Target, a thioesterase from Fulvivirga: MKQFITRFEVKWSDVDPNMHLRHTVYLDYADQARIRFFDRNGLAFRRLQELGVGPIIFGTQTNYLREIMLTEKLSMDCHLVELSPDGRKWHIRHNVYKEDGTLAAELNYRGAWLDLQARKIVAPPEEVTRVMNLMGKESIEI

Starting binder, a 63-residue minibinder: SELEEVAEWMLELVEEAPEKKEPRQYSFNFLGKVSVSFDNETFDEEQYEAIRKALKAAVKELQ

A model of the two together, with the target as the first chain:
Amino acid sequence: MKQFITRFEVKWSDVDPNMHLRHTVYLDYADQARIRFFDRNGLAFRRLQELGVGPIIFGTQTNYLREIMLTEKLSMDCHLVELSPDGRKWHIRHNVYKEDGTLAAELNYRGAWLDLQARKIVAPPEEVTRVMNLMGKESIEI
Amino acid sequence: SELEEVAEWMLELVEEAPEKKEPRQYSFNFLGKVSVSFDNETFDEEQYEAIRKALKAAVKELQ
Repeated sequence: MKQFITRFEVKWSDVDPNMHLRHTVYLDYADQARIRFFDRNGLAFRRLQELGVGPIIFGTQTNYLREIMLTEKLSMDCHLVELSPDGRKWHIRHNVYKEDGTLAAELNYRGAWLDLQARKIVAPPEEVTRVMNLMGKESIEI
Repeated sequence: SELEEVAEWMLELVEEAPEKKEPRQYSFNFLGKVSVSFDNETFDEEQYEAIRKALKAAVKELQ
């Protein structure tokens, strides 16, 4: 099965004085990857507004495995690791690969769907759950 | 409470990260109230318990 991949090239403004990709930029890349995935699958911002739901992130956990340097080209994936039975809570993982295939980082996001008007965690519309399940289904090997 | 359940759900990520992945560096964030980073060589039971305590404090503050 084809995986959803977002590609980035590390810019001068993305690195710290040691020419390493700044940790905050990893998170920016991940946000972009998720937004692109939803947009490509019919859940762009306007559609989520119409449905009255939006994602809320409870937190992140990141493993930095290899330093990423200025001008490197990266591939970031988007995997659905876990979705609660009614679809309200989710765990999305992004793996970051260098051009040579080296796994450089793993970003784990855990969050939920929020009813935007009531400001409560809800089971999202089936349309949302269907799109979530289109995300890559590869599980983390132990 | 639901917030306590969410905090415990987040804590599960901490239990698995360092030993199984052997990362150079590790970070964890919960609702902007708990924000920590460690070198892998310094992560141990004390750091885990610090995160656990911080999560409990954050839940209490938010309720």

The site is a stretch of the target's β-sheet: strand I57 to Y64, the following loop, and strand residues K89, H91, E106 and N108 to R110, with helical H23 and L27 nearby. The binder's first strand pairs with target T60, T62 and Y64 through backbone hydrogen bonds, while its first helix lies over target F58, Q61 and R110.

All structures and binding changes here are computed, not measured. Each trial makes substitutions in the binder and is compared with the parent, the best design so far.

## Trial 1: M10D/L13F/A17E

What does M10D/L13F/A17E, in the first helix, do to the starting design?

Result: Predicted affinity is much lower, and the variant cannot be placed reliably. In the parent, M10 rests on target F58, G59 and R110, L13 on target Q61, N108 and R110, and A17 on target Q61. Adding charge and bulk to this nonpolar helix face probably disrupts its fit, though no single substitution can be blamed.

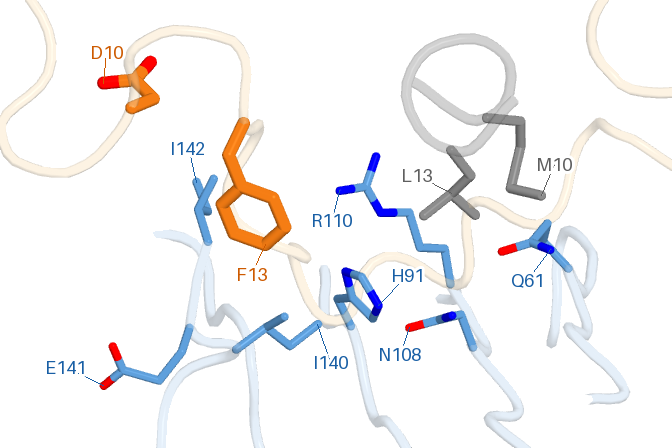
L13F and M10D laid onto the parent's pose near target Q61, H91, N108 and R110, with old side chains gray, new ones orange and target residues blue. The close-ups each come from a single predicted structure, whose polar contacts are dashed; the text follows the consensus of the predictions, so the two can differ.

## Trial 2: E19K

How does E19K, a charge reversal late in the first helix, fare?

Result: Predicted affinity increases greatly, and this variant becomes the parent. Neither side chain holds a steady contact with the target, so the effect appears indirect. Binder K20 takes over from K21 in a salt bridge to target E106. Binder P23 gains target L65 and Y26 gains target N63, while L13 loses target N108. The new charge may reposition the neighboring loop.

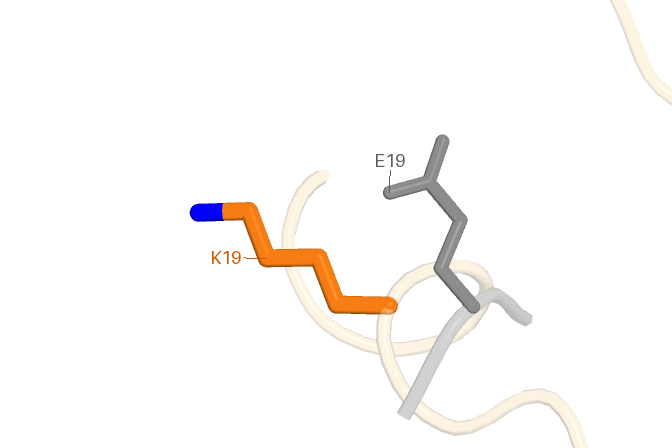
E19K, with no target residue near enough to be drawn.

## Trial 3: K20R/Y26Q/F28V

What follows from K20R/Y26Q/F28V, spanning the loop and first strand?

Result: Predicted affinity is higher, and all three substitutions carry forward. R20 keeps the salt bridge to target E106 without K20's closeness to the like-charged target R93. Q26 trades tyrosine's contact with target N63 for a hydrogen bond to target Q61. V28 only grazes target T60 and Q61, where F28 lay against Q61.

In the helix, binder W9 leaves target F58, K89 and W90, L3 reaches target F58, and E2 and E5 form salt bridges with target K89. This trial alone cannot divide the credit.

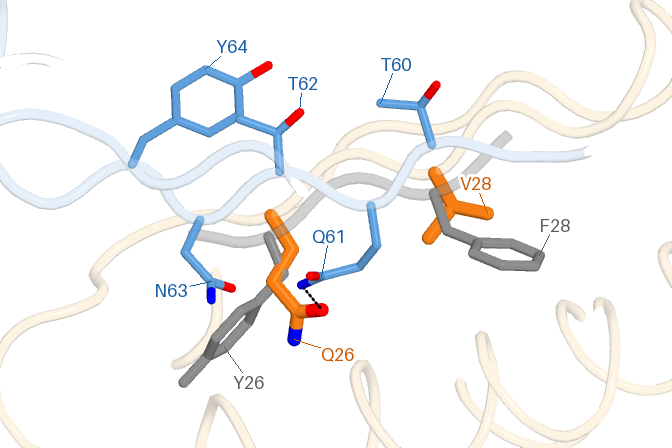
Y26Q and F28V beside target T60 to Y64.

## Trial 4: F30L

What is the effect of F30L, in the first strand?

Result: It is predicted to be strongly deleterious. Both side chains only brush target F58 and G59, with leucine also brushing T60, so direct contacts explain little. Binder E22 gains a salt bridge to target R66, but E2 loses its bridge to target K89. The ring may support the binder's own fold.

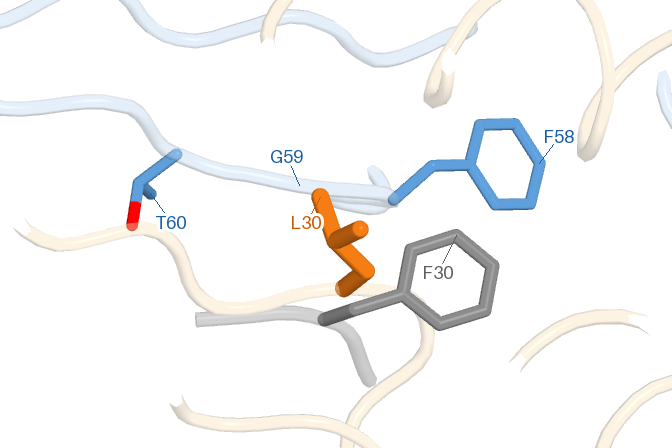
F30L near target F58, G59 and T60.

## Trial 5: F30Y

What happens with F30Y at the same position?

Result: Predicted affinity is essentially unchanged, and the parent stays. Tyrosine skims target F58 and G59 as phenylalanine does. Binder W9 gains a hydrogen bond to target H91 and K21 a salt bridge to target E106, while M10 loses target T60 and the loop loses target L65. Taken with F30L, this suggests a preference for an aromatic ring.

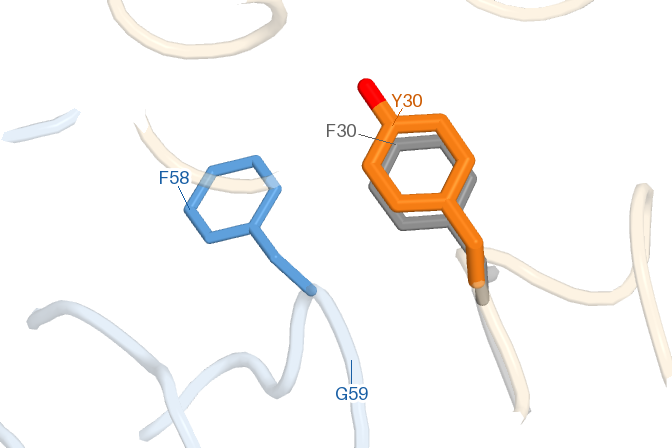
F30Y near target F58 and G59.

## Trial 6: E22R

How does E22R, in the loop before the first strand, compare?

Result: The substitution is predicted to be neutral and is not kept. E22 lies against target L65, whereas R22 finds no lasting partner. Binder P23 also leaves target L65, but K21 touches target E106 and Q25 hydrogen-bonds to target H23. The L65 contacts seem dispensable, or at least replaceable.

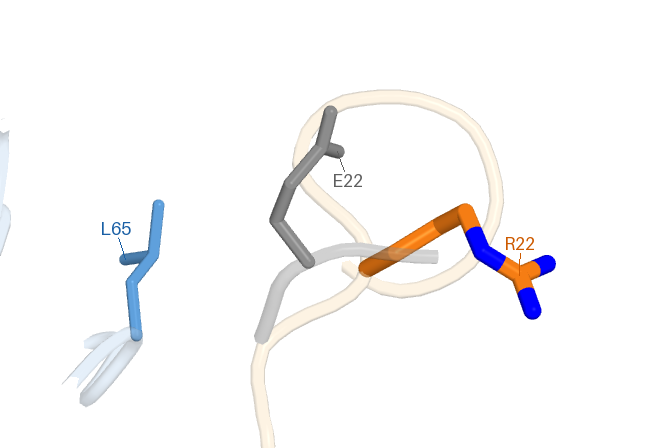
E22R near target L65.

## Trial 7: P23A/N29T/F30L

What comes of P23A/N29T/F30L, in the loop and first strand?

Result: Predicted affinity decreases sharply. P23 sits against target N63 and L65, but alanine merely grazes target Y64 and L65. T29 keeps the backbone pairing with target T60 and adds hydrogen bonding to it. L30 remains at the fringe of the site, and binder E2 loses target K89. F30L alone is predicted to be very costly, so the other substitutions cannot be judged.

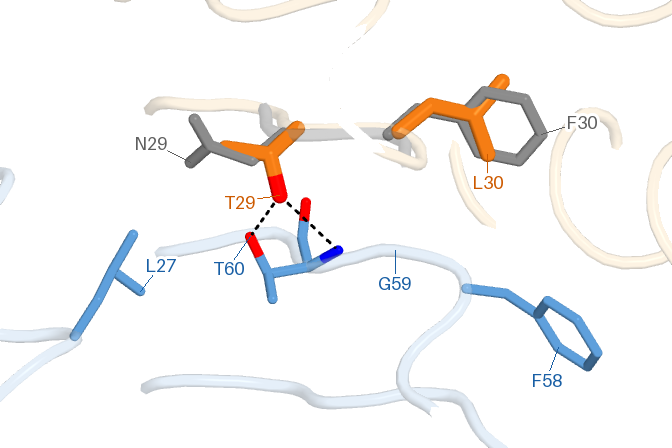
N29T and F30L near target L27, F58, G59 and T60.

## Trial 8: L3K/N29S/L31E

How does L3K/N29S/L31E, changing the helix, the strand and the following loop, fare?

Result: Predicted affinity is far lower, with no dependable binding mode. In the parent, L3 and L31 both cover target F58, and the backbones of N29 and L31 pair with target T60 and F58. Surrounding an aromatic ring with charges in place of leucines is a plausible cause, though N29S may contribute.

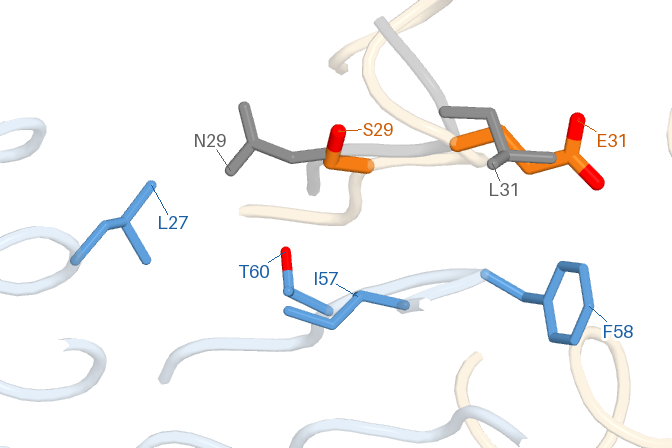
N29S and L31E near target L27, I57, F58 and T60.

## Trial 9: Q26R

What does Q26R do in the first strand?

Result: Predicted affinity decreases steeply. Glutamine's hydrogen bond to target Q61 gives way to arginine lying against target N63. Binder E2 also loses target K89, and W9 loses target Y109. A long, charged side chain seems to suit this neutral, polar patch less well than an amide.

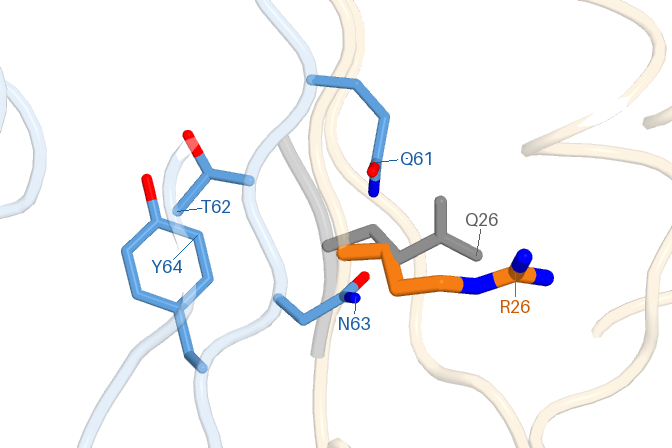
Q26R beside target Q61, T62, N63 and Y64.

## Trial 10: V28D

What is the outcome of V28D, further along the strand?

Result: It is predicted to be highly deleterious, leaving the binder's placement uncertain. Valine's faint contact with target T60 and Q61 hardly explains this. Aspartate is a poor strand former and costly to bury, so it may upset the paired strand.

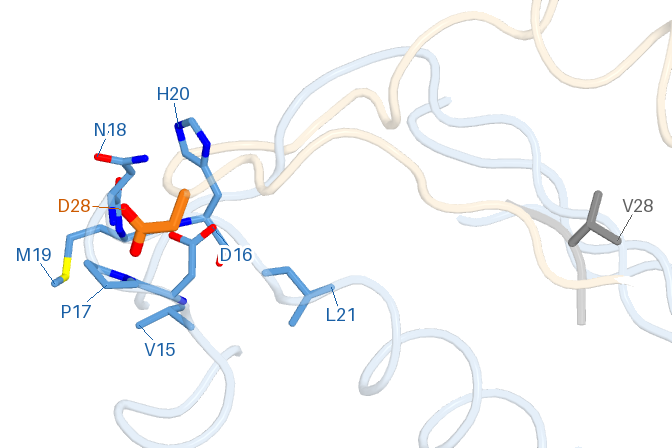
V28D laid onto the parent's pose, with target V15 to L21 drawn.

## Trial 11: M10A/N29T/L31G

What happens when M10A/N29T/L31G alters the helix, strand and loop together?

Result: Predicted affinity is much lower. M10 covers target G59 and T60, while alanine touches target F58 instead. G31 keeps the backbone bond to target F58 but has no side chain to cover it. T29 again adds hydrogen bonding to target T60. Binder E2 and E5 lose target K89, with E2 turning to target R88, and V6 leaves target R110. Lost nonpolar bulk may be responsible, but no substitution is isolated.

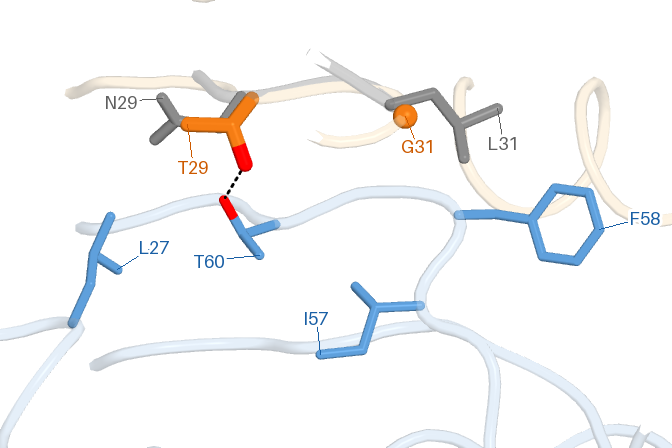
N29T and L31G near target L27, I57, F58 and T60.

## Trial 12: M10A/S27D/V28M

How does M10A/S27D/V28M, in the helix and strand, compare?

Result: A large decrease in affinity is predicted, and the binder shifts on the target. D27 retains serine's contacts with target T62 and Y64 and adds a hydrogen bond to target H23. M28 presses on target Q61, which valine only grazes. As in trial 11, A10 moves to target F58, binder E2 swaps target K89 for R88, and V6 leaves target R110. That shared pattern hints at M10A without proving it responsible.

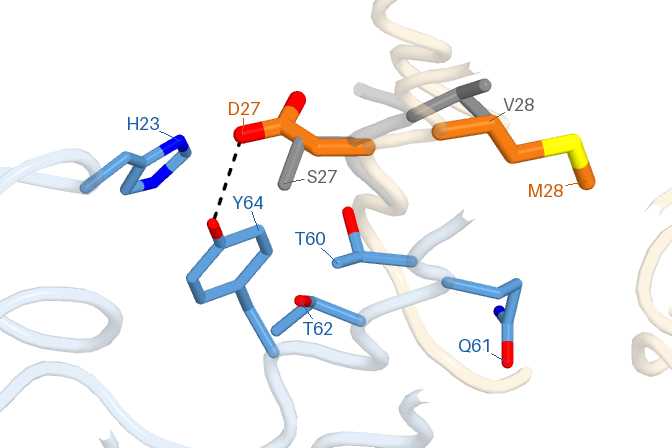
S27D and V28M near target H23, T60, Q61, T62 and Y64.

## Trial 13: V28F

What does V28F, restoring the starting residue, do?

Result: Predicted affinity is lower. Phenylalanine regains contact with target Q61, but the helix changes of trial 3 reverse: binder W9 returns to target F58, K89 and W90, L3 leaves target F58, and E2 and E5 lose target K89. This suggests that F28V contributes to the earlier predicted gain, perhaps because a compact nonpolar residue lets the helix settle differently.

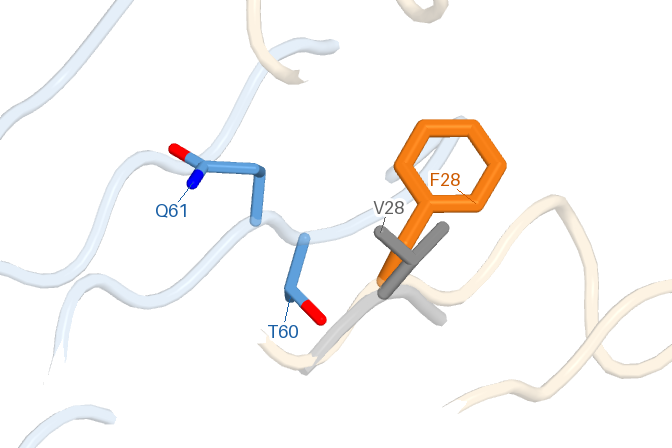
V28F beside target T60 and Q61.

## Trial 14: V6N

What is the effect of V6N, early in the first helix?

Result: Predicted affinity decreases substantially. Valine rests on target F58 and R110, whereas asparagine keeps F58, leaves R110 and hydrogen-bonds to target K89. Binder L3, E2 and E5 lose their partners and W9 moves back, as with V28F. The new hydrogen bond apparently cannot make up for a polar group in the nonpolar cluster.

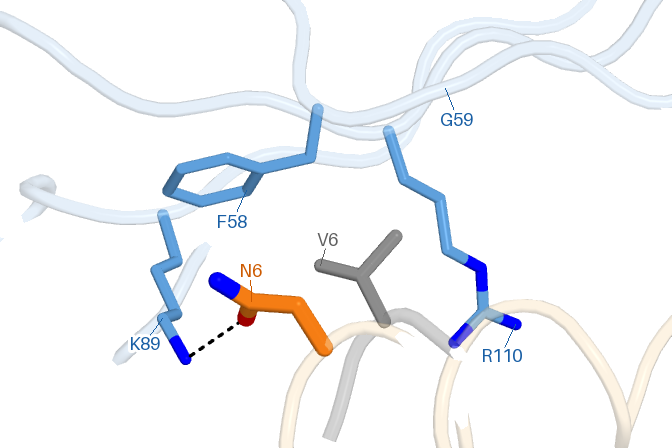
V6N near target F58, G59, K89 and R110.

## Trial 15: M10E/Q25K/L31H

What follows from M10E/Q25K/L31H, spread over helix, strand and loop?

Result: The combination is predicted to be severely deleterious, and no trustworthy complex emerges. In the parent, M10 covers target G59 and T60, Q25 pairs with and leans on target Y64, and L31 does likewise with target F58. Polar replacements for methionine and leucine are likely culprits, though Q25K cannot be separated from them.

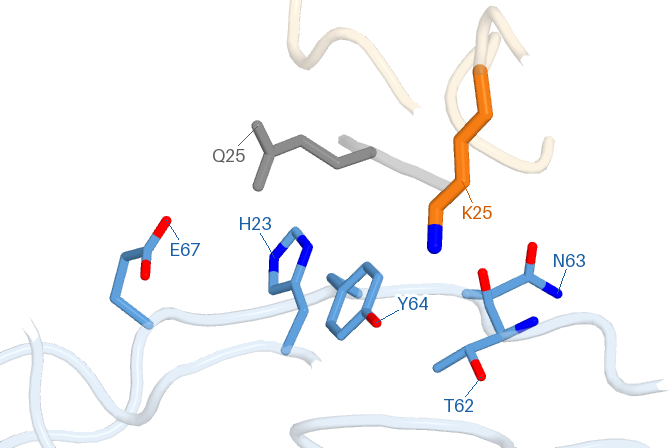
Q25K laid onto the parent's pose near target H23, T62, N63, Y64 and E67.

## Trial 16: V14S/P23K/Q26M

How does V14S/P23K/Q26M, in the first helix, loop and strand, fare?

Result: Predicted affinity is far lower, and the binder's position is unresolved. The parent's V14 lightly touches target Q61, P23 rests on target N63 and L65, and Q26 hydrogen-bonds to target Q61. Methionine cannot supply that amide bond, and losing proline may loosen the loop, but their separate effects are unknown.

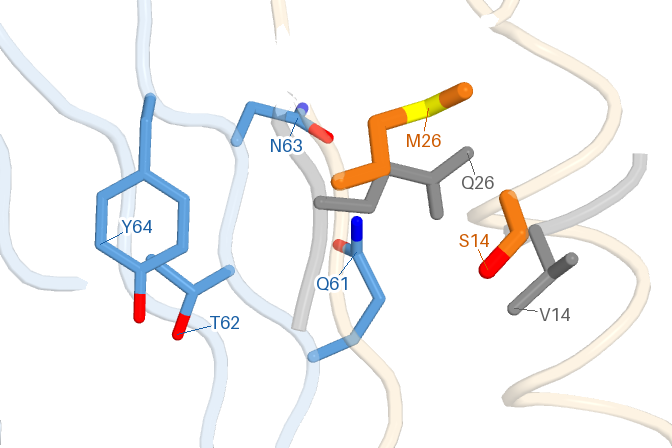
Q26M and V14S near target Q61, T62, N63 and Y64.

## The best design

The best design is that of trial 3, carrying E19K/K20R/Y26Q/F28V. Its predicted affinity is much higher than the starting design's, and its interface is modelled with confidence.

Final sequence: SELEEVAEWMLELVEEAPKRKEPRQQSVNFLGKVSVSFDNETFDEEQYEAIRKALKAAVKELQ

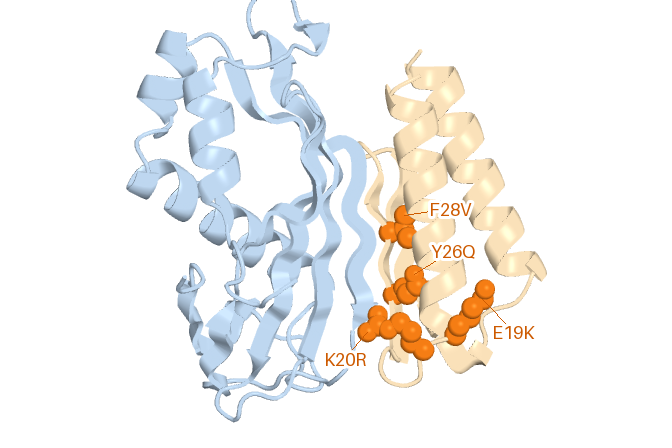
The final complex, with the target pale blue, the binder pale orange and side chains that differ from the start as orange spheres.

The predictions favor a binder whose residues 24 to 31 run along target F58 to Y64, held by backbone hydrogen bonds. Nonpolar binder L3, V6 and L31 cover target F58, M10 covers target G59 and T60, and W9 and L13 lie near target N108. Around them, the favored design offers acidic residues at 2 and 5 for target K89, a basic residue at 20 for target E106, and glutamine at 26 for target Q61.

Positions with little direct contact matter too: the predictions prefer lysine to glutamate at 19, a compact nonpolar residue at 28 and an aromatic ring at 30, while 22 accepts either charge. They disfavor asparagine at 6, arginine at 26, aspartate or phenylalanine at 28 and leucine at 30. Shrinking M10 or L31, or making them polar, also looks unfavorable, although that evidence comes only from combined substitutions.